# A helical minibinder on a Lon N-terminal domain

The surface this binder covers is a stretch of β-strands and adjoining loops on a bacterial Lon N-terminal domain-containing protein. It mixes nonpolar and aromatic side chains with charged ones, several of them lysines. The 64-residue binder meets it with its first and third helices.

Target sequence: MELYKSIFTTGLPRLMLPLFPLKLAVLPKEVLPLHIFEDRYKEMIAECISSDSLFGMIYREKGEFSKIGCAVKVYKTLNKYEDGKYDILIKGCYRFKIINYMKKNNLWYGDIKEIDEHYDLMDPKIFNYILDKYLKVLLSNNANQNIQDELNKSISFDFTKNLIIPTQIKQEFLELDDEFSRMKYIEKFLDTILNSDNNTMNLSIKDKILN

Starting binder: MSEDEEKLYRQLFSLMNKLDKAEEDGDKEKVLEVAREIRRFVKENNMYEYEGYHEDIVEFYANQ

All structures and binding effects here are model predictions, and experiments could show something different. Each mutant is made from the working design, the best binder so far, and compared with it.

## The first helix against the strands

The mutant carrying E6→D, F13→H and D56→G is predicted to bind worse than the starting design. Originally, E6 rests against target L78, F13 covers target P33, L34, H35 and D87, and D56 forms a salt bridge with target K23. The mutant has no reliable docking position. A polar ring at 13 and the missing charge at 56 are both plausible causes.

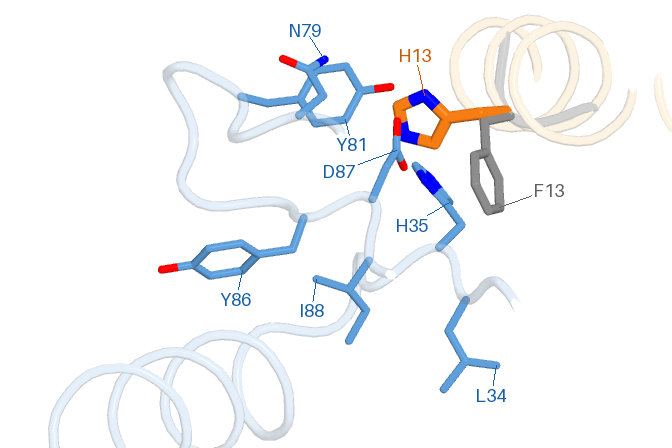
F13→H, overlaid on the earlier pose near target L34, H35 and D87, with the old side chain gray, the new one orange and target residues blue. Here and below, any dashes link polar atoms that lie close in one sampled model; the description keeps to bonds found in a majority of the models.

In this model, D4→R, N17→H and V58→I leave the binder far better at binding the target. N17 lay against target Y81 and hydrogen-bonded to target K85. In a shifted pose, H17 touches both and hydrogen-bonds to target D83, while K85 trades its salt bridge with binder D20 for one with binder E24. Positions 4 and 58 make no lasting contact, so the histidine is the likeliest contributor, though it is not tested alone. All three replacements carry forward.

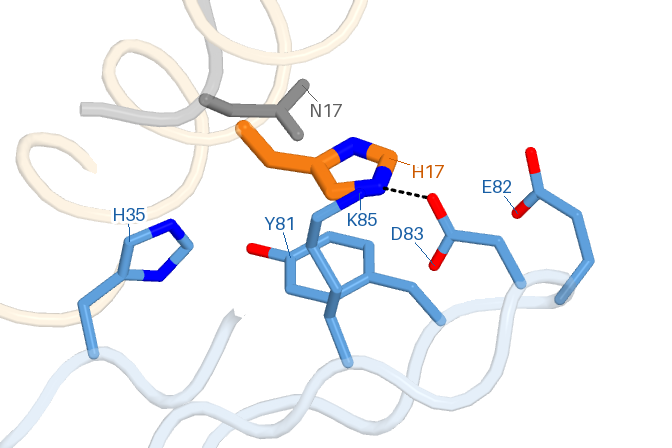
N17→H beside target Y81, D83 and K85.

When you put F13→I, M16→Q and E49→A into the binder, predicted affinity falls sharply. F13 and M16 both lay against target H35, whereas E49 had no steady partner. The mutant cannot be placed with confidence. A β-branched residue at 13 and a polar one at 16 may fit this patch poorly.

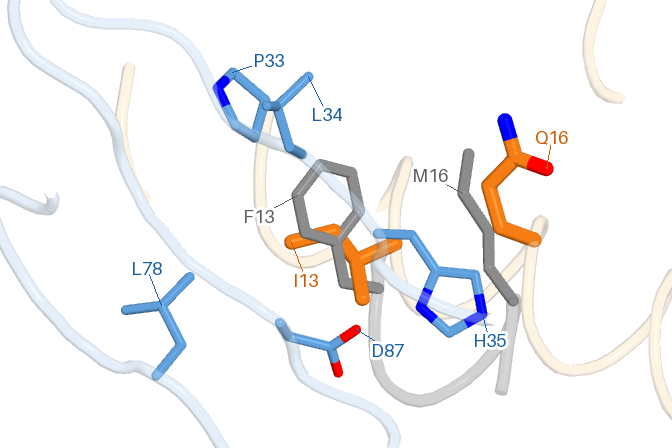
F13→I and M16→Q near target P33, L34 and H35.

Assessed alone, D20→N is predicted to outperform the working design, and it is kept. The asparagine preserves the hydrogen bond to target H35 and the contact with K85, and it reaches target F37 as the pose adjusts. The aspartate had already lost its salt bridge, so a neutral amide may offer the same hydrogen bonding at a lower cost of shedding water.

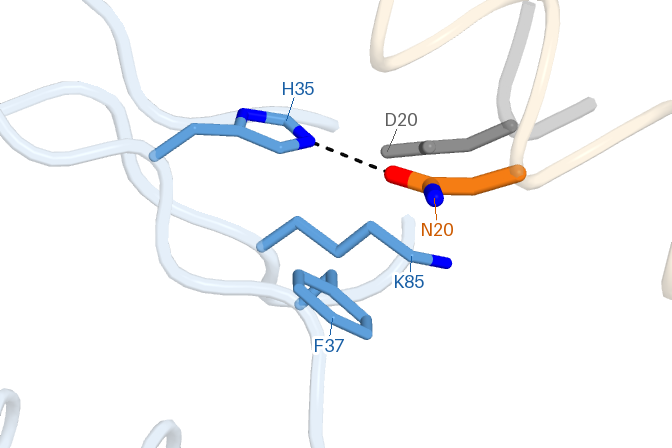
D20→N with target H35, F37 and K85.

## The patch around target P33

The mutant with F13→L, N46→G and Y53→L is judged equivalent in predicted binding. L13 covers the same central patch as the phenylalanine. L53 reaches target L22 and K23, where tyrosine had no steady contact, while G46 gives up target I209. The pose shifts and binder E6 leaves target L78. Gains and losses may cancel, and the working design stays.

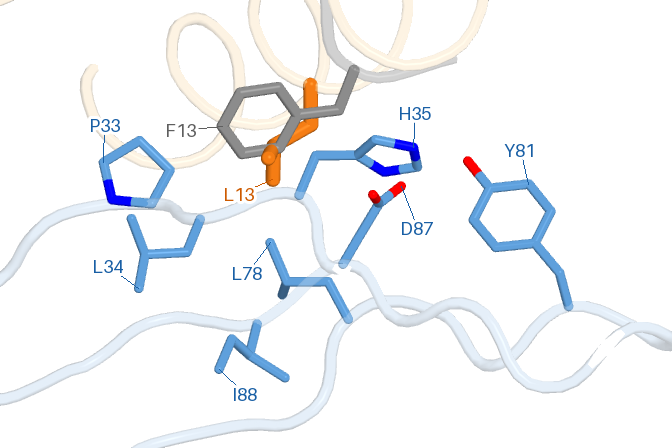
F13→L among target P33, L34, H35 and D87.

Modelled together, Y9→A, F13→L and Y53→L leave the binder no better or worse at binding. L13 again holds the central patch, and L53 meets target L22 and K23. Even alanine at 9 still touches target P33, suggesting that the tyrosine ring is dispensable in this combination. None of these is adopted here.

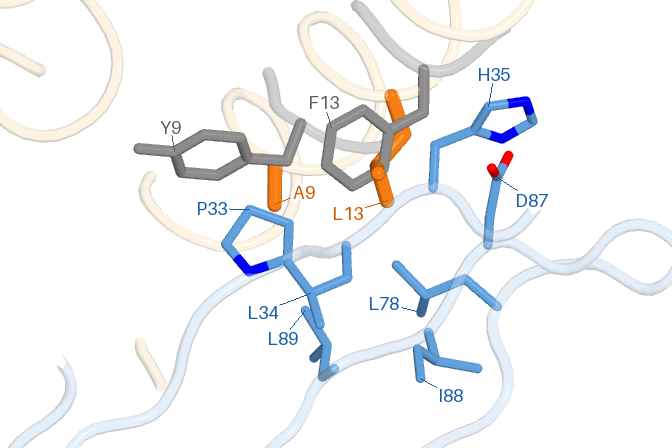
F13→L and Y9→A near target P33, H35 and L89.

Put E6→R, R10→I and Y48→F into the binder and expected affinity drops steeply. E6 formed a salt bridge with target K76, R10 hydrogen-bonded to the backbone of target L78, and Y48 leaned on target I209. No dependable pose emerges. Arginine at 6 would face a like charge, and isoleucine's side chain cannot hydrogen-bond, so either could be responsible.

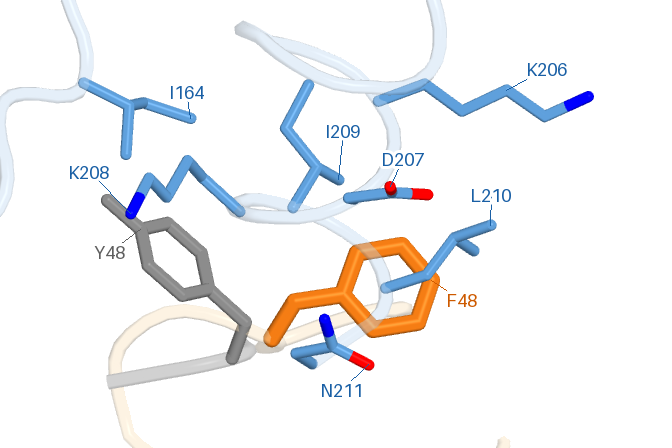
Y48→F, overlaid on the earlier pose near target I164 and I209.

With Y9→T, F13→I and E51→D, the modelled binder underperforms the working design by a wide margin. Y9 and F13 shared target P33, and E51 had no regular partner. The mutant's placement is again uncertain. Both isoleucine mutants at 13 fare badly while leucine is tolerated, hinting that branching next to the helix backbone is unwelcome there.

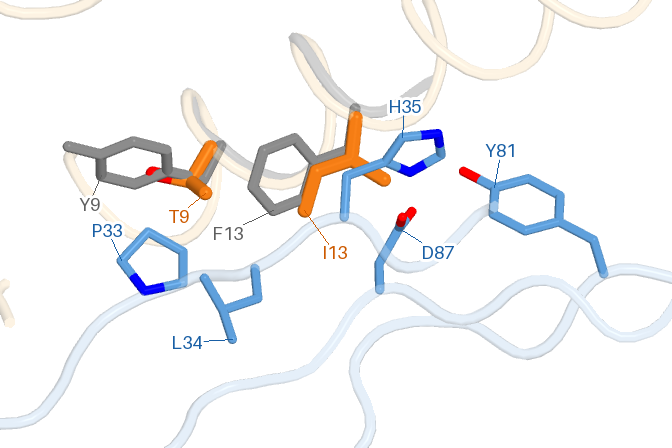
F13→I and Y9→T, overlaid on the earlier pose near target P33, L34 and H35.

The combination of F13→L, Y50→L and F60→Y is predicted to bind better and becomes the working design. L13 retains the central contacts, L50 settles against target P33, which tyrosine only grazed, and position 60 stays off the target. In the shifted pose, binder Y9 reaches target L89, and H17 gains target H35 while releasing D83 and K85. Since earlier L13 mutants were neutral, the closer nonpolar fit at 50 is a reasonable explanation, though unproven.

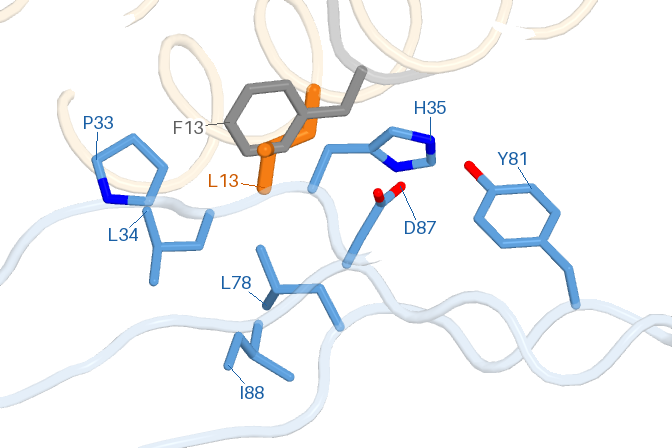
F13→L against target P33, L34, H35 and D87.

## The flanks of the interface

In the model, R10→Q, E24→L and L50→I make binding much worse. Q10 loses target L78. Leucine at 24 sits against the target's charged D83 and cannot keep the salt bridge to K85, which binder E23 takes over. I50 moves from target P33 to target L24, and binder E6 separates from target K76. The damage appears to be spread across the interface.

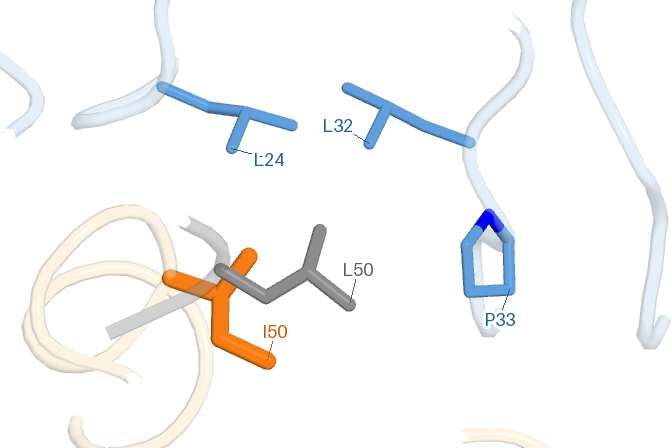
L50→I near target L24, L32 and P33.

When you introduce E5→D, Y9→V and H17→N, computed affinity falls a long way. D5 loses a marginal contact with target K161, and V9 keeps target P33 but not L89. N17 touches target H35 and Y81 just as histidine did. These modest changes do not explain so large a drop, although it agrees with the earlier gain when histidine arrived at 17.

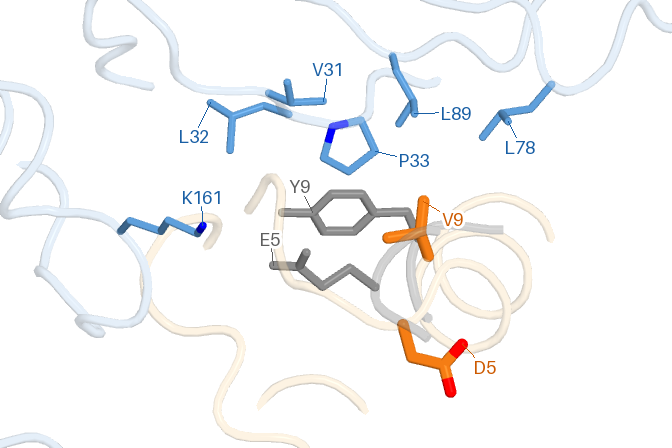
Y9→V and E5→D near target P33, L89 and K161.

Assessed together, L12→F, D56→S and I57→M are predicted to outperform the working design, and all three are retained. F12 now rests on target P33 and M57 on target F37, each of which the old residue only brushed. S56 draws back from target K23. The broader ring and longer chain probably close small gaps over nonpolar surface.

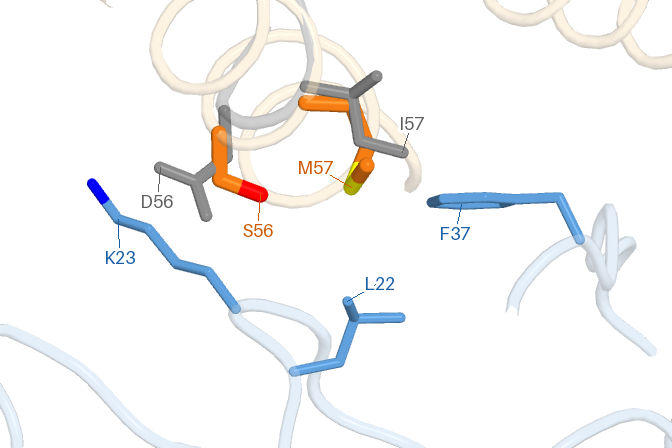
I57→M and D56→S near target L22, K23 and F37.

The mutant bearing R10→G, F12→H and N46→G is judged far worse in predicted binding. G10 abandons target L78, H12 still meets target P33 with a more polar ring, and position 46 stays marginal. The pose moves, breaking the salt bridges from binder E5 and E6 to target K161 and K76. G46 appeared in a neutral mutant, so suspicion falls on the other two, including a glycine that could loosen the first helix.

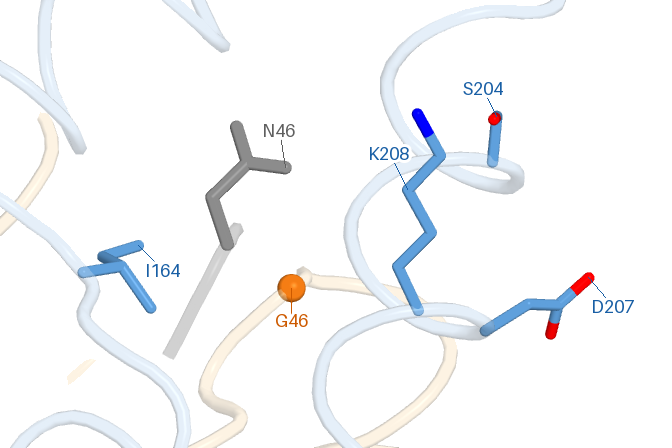
N46→G near target I164, S204 and D207.

Modelled with E5→L, E6→M and L50→Q, the binder appears far worse at binding and finds no convincing pose. The glutamates paired with target K161 and K76, and L50 lay on target P33. The replacements put nonpolar groups where there were salt bridges and a polar group where there was nonpolar contact, a likely mismatch on both fronts.

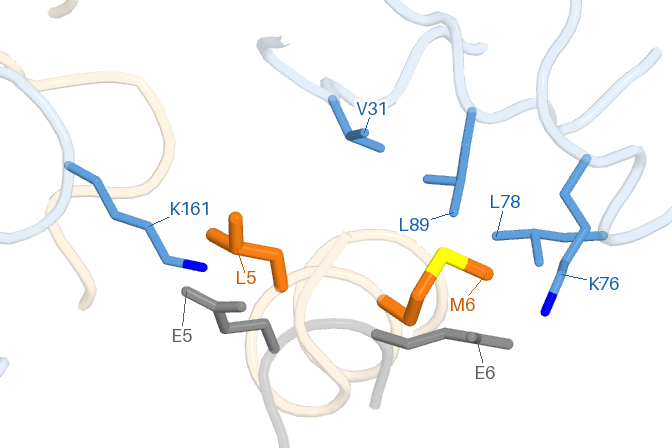
E6→M and E5→L, overlaid on the earlier pose near target K76, L78 and K161.

Put in E5→D, E24→D and G52→P, and predicted affinity falls heavily. The aspartates keep their charge but lose the salt bridges to target K161 and K85, perhaps for lack of reach. P52 presses on target K23, which glycine only skimmed, and may distort the third helix. As the pose shifts, binder L13 slips off target L34 and H35.

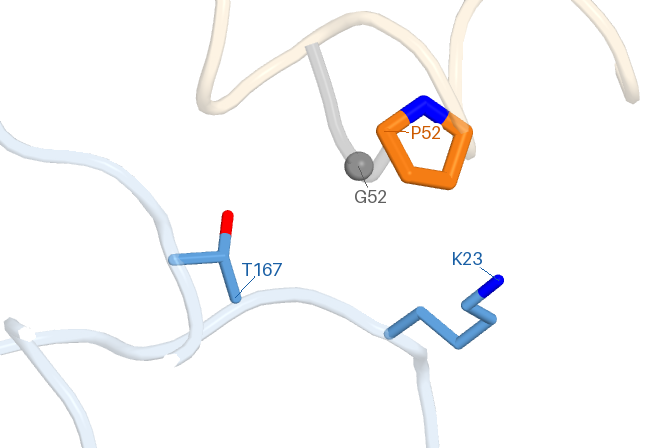
G52→P beside target K23 and T167.

## The central patch and the third helix

Assessed as a set, L13→Y, Y48→Q and Y61→F are predicted to underperform the working design badly. Y13 hydrogen-bonds to the backbone of target I88 and reaches L78, but leaves L34 and H35. Q48 and F61 keep their contacts with target I164 and F37, while binder E5 and E6 lose their salt bridges. Phenylalanine fitted at 13 earlier, so the hydroxyl may be drawing the ring out of place.

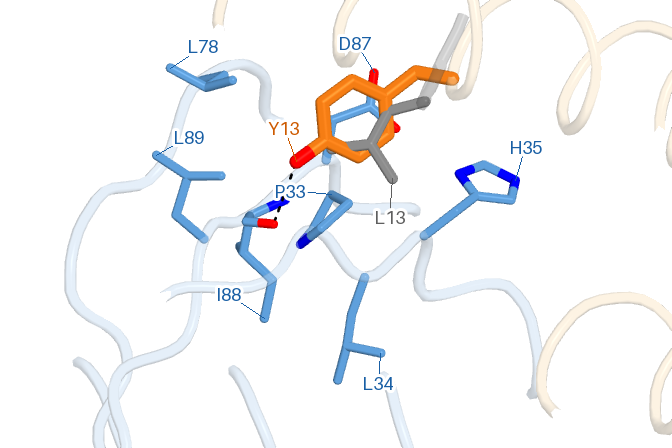
L13→Y among target L34, H35, L78 and I88.

The mutant with N46→G, E49→D and M57→F is judged equivalent in computed binding and is not adopted. F57 keeps target F37 and adds L22, while position 46 remains peripheral. D49 contacts target I164 more closely than glutamate did, but approaches the like-charged target E30. Binder E5, Y48 and Y61 lose their partners, so the extra contacts may simply offset the losses.

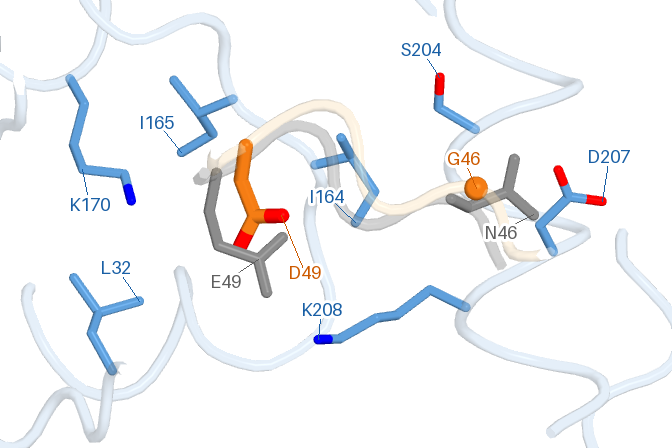
E49→D and N46→G near target I164, I165 and K170.

In this model, L13→A, Y48→H and L50→K leave the binder much worse at binding. Of the central patch, A13 retains only target D87. H48 loses target I164, and K50 leaves target P33. The pose shifts, and new hydrogen bonds from binder Y53 and S56 to the target backbone apparently cannot make up for the lost nonpolar contact.

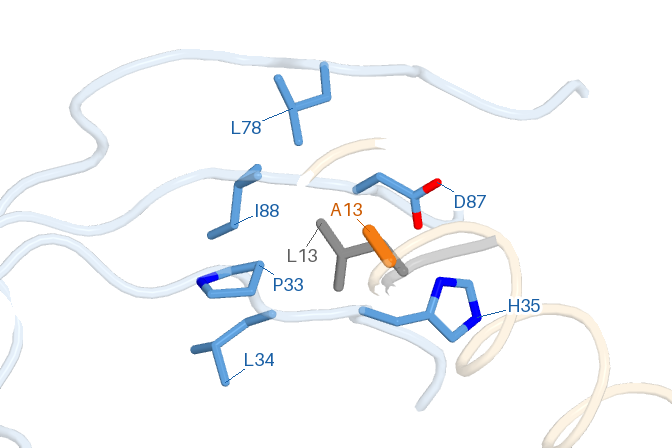
L13→A near target P33, L34, H35 and D87.

## What the target wants from a binder

The best design overall carries D4→R, L12→F, F13→L, N17→H, D20→N, Y50→L, D56→S, I57→M, V58→I and F60→Y. It is predicted to bind far better than the start, with a confidently modelled interface.

Final binder: MSEREEKLYRQFLSLMHKLNKAEEDGDKEKVLEVAREIRRFVKENNMYELEGYHESMIEYYANQ

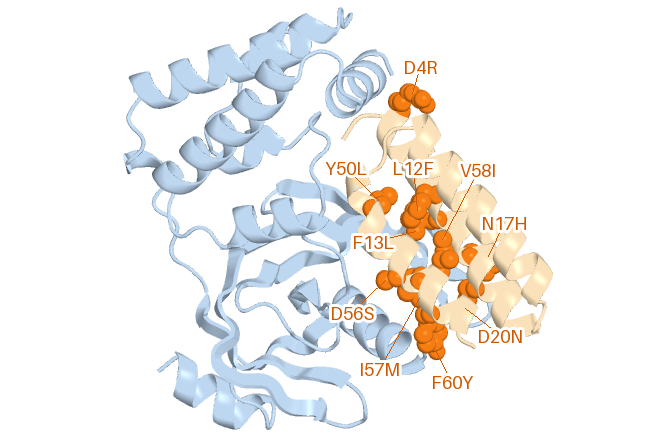
The final complex, with the target pale blue, the binder pale orange and side chains that differ from the start shown as orange spheres.

The predictions favor nonpolar cover over target P33 and its neighbors. Binder position 13 is central and suits leucine or phenylalanine, surrounded by Y9, F12, M16 and L50. On the third helix, Y53 lies against target L22, L24 and L34, Y48 meets target I164, and methionine or phenylalanine at 57 covers target F37.

Around this core, they favor histidine at 17 against target H35 and Y81, a neutral amide at 20, and arginine at 10 along target L78. Glutamates at 5, 6 and 24 reach the target's K161, K76 and K85, although the bridge from 5 can be lost without a net predicted cost.

They argue against isoleucine, alanine, histidine or tyrosine at 13, glutamine or lysine at 50, shortening or neutralizing those glutamates, and glycine or proline at helical positions 10 and 52. Only D20→N is tested alone, so the other preferences are inferences from replacements made together.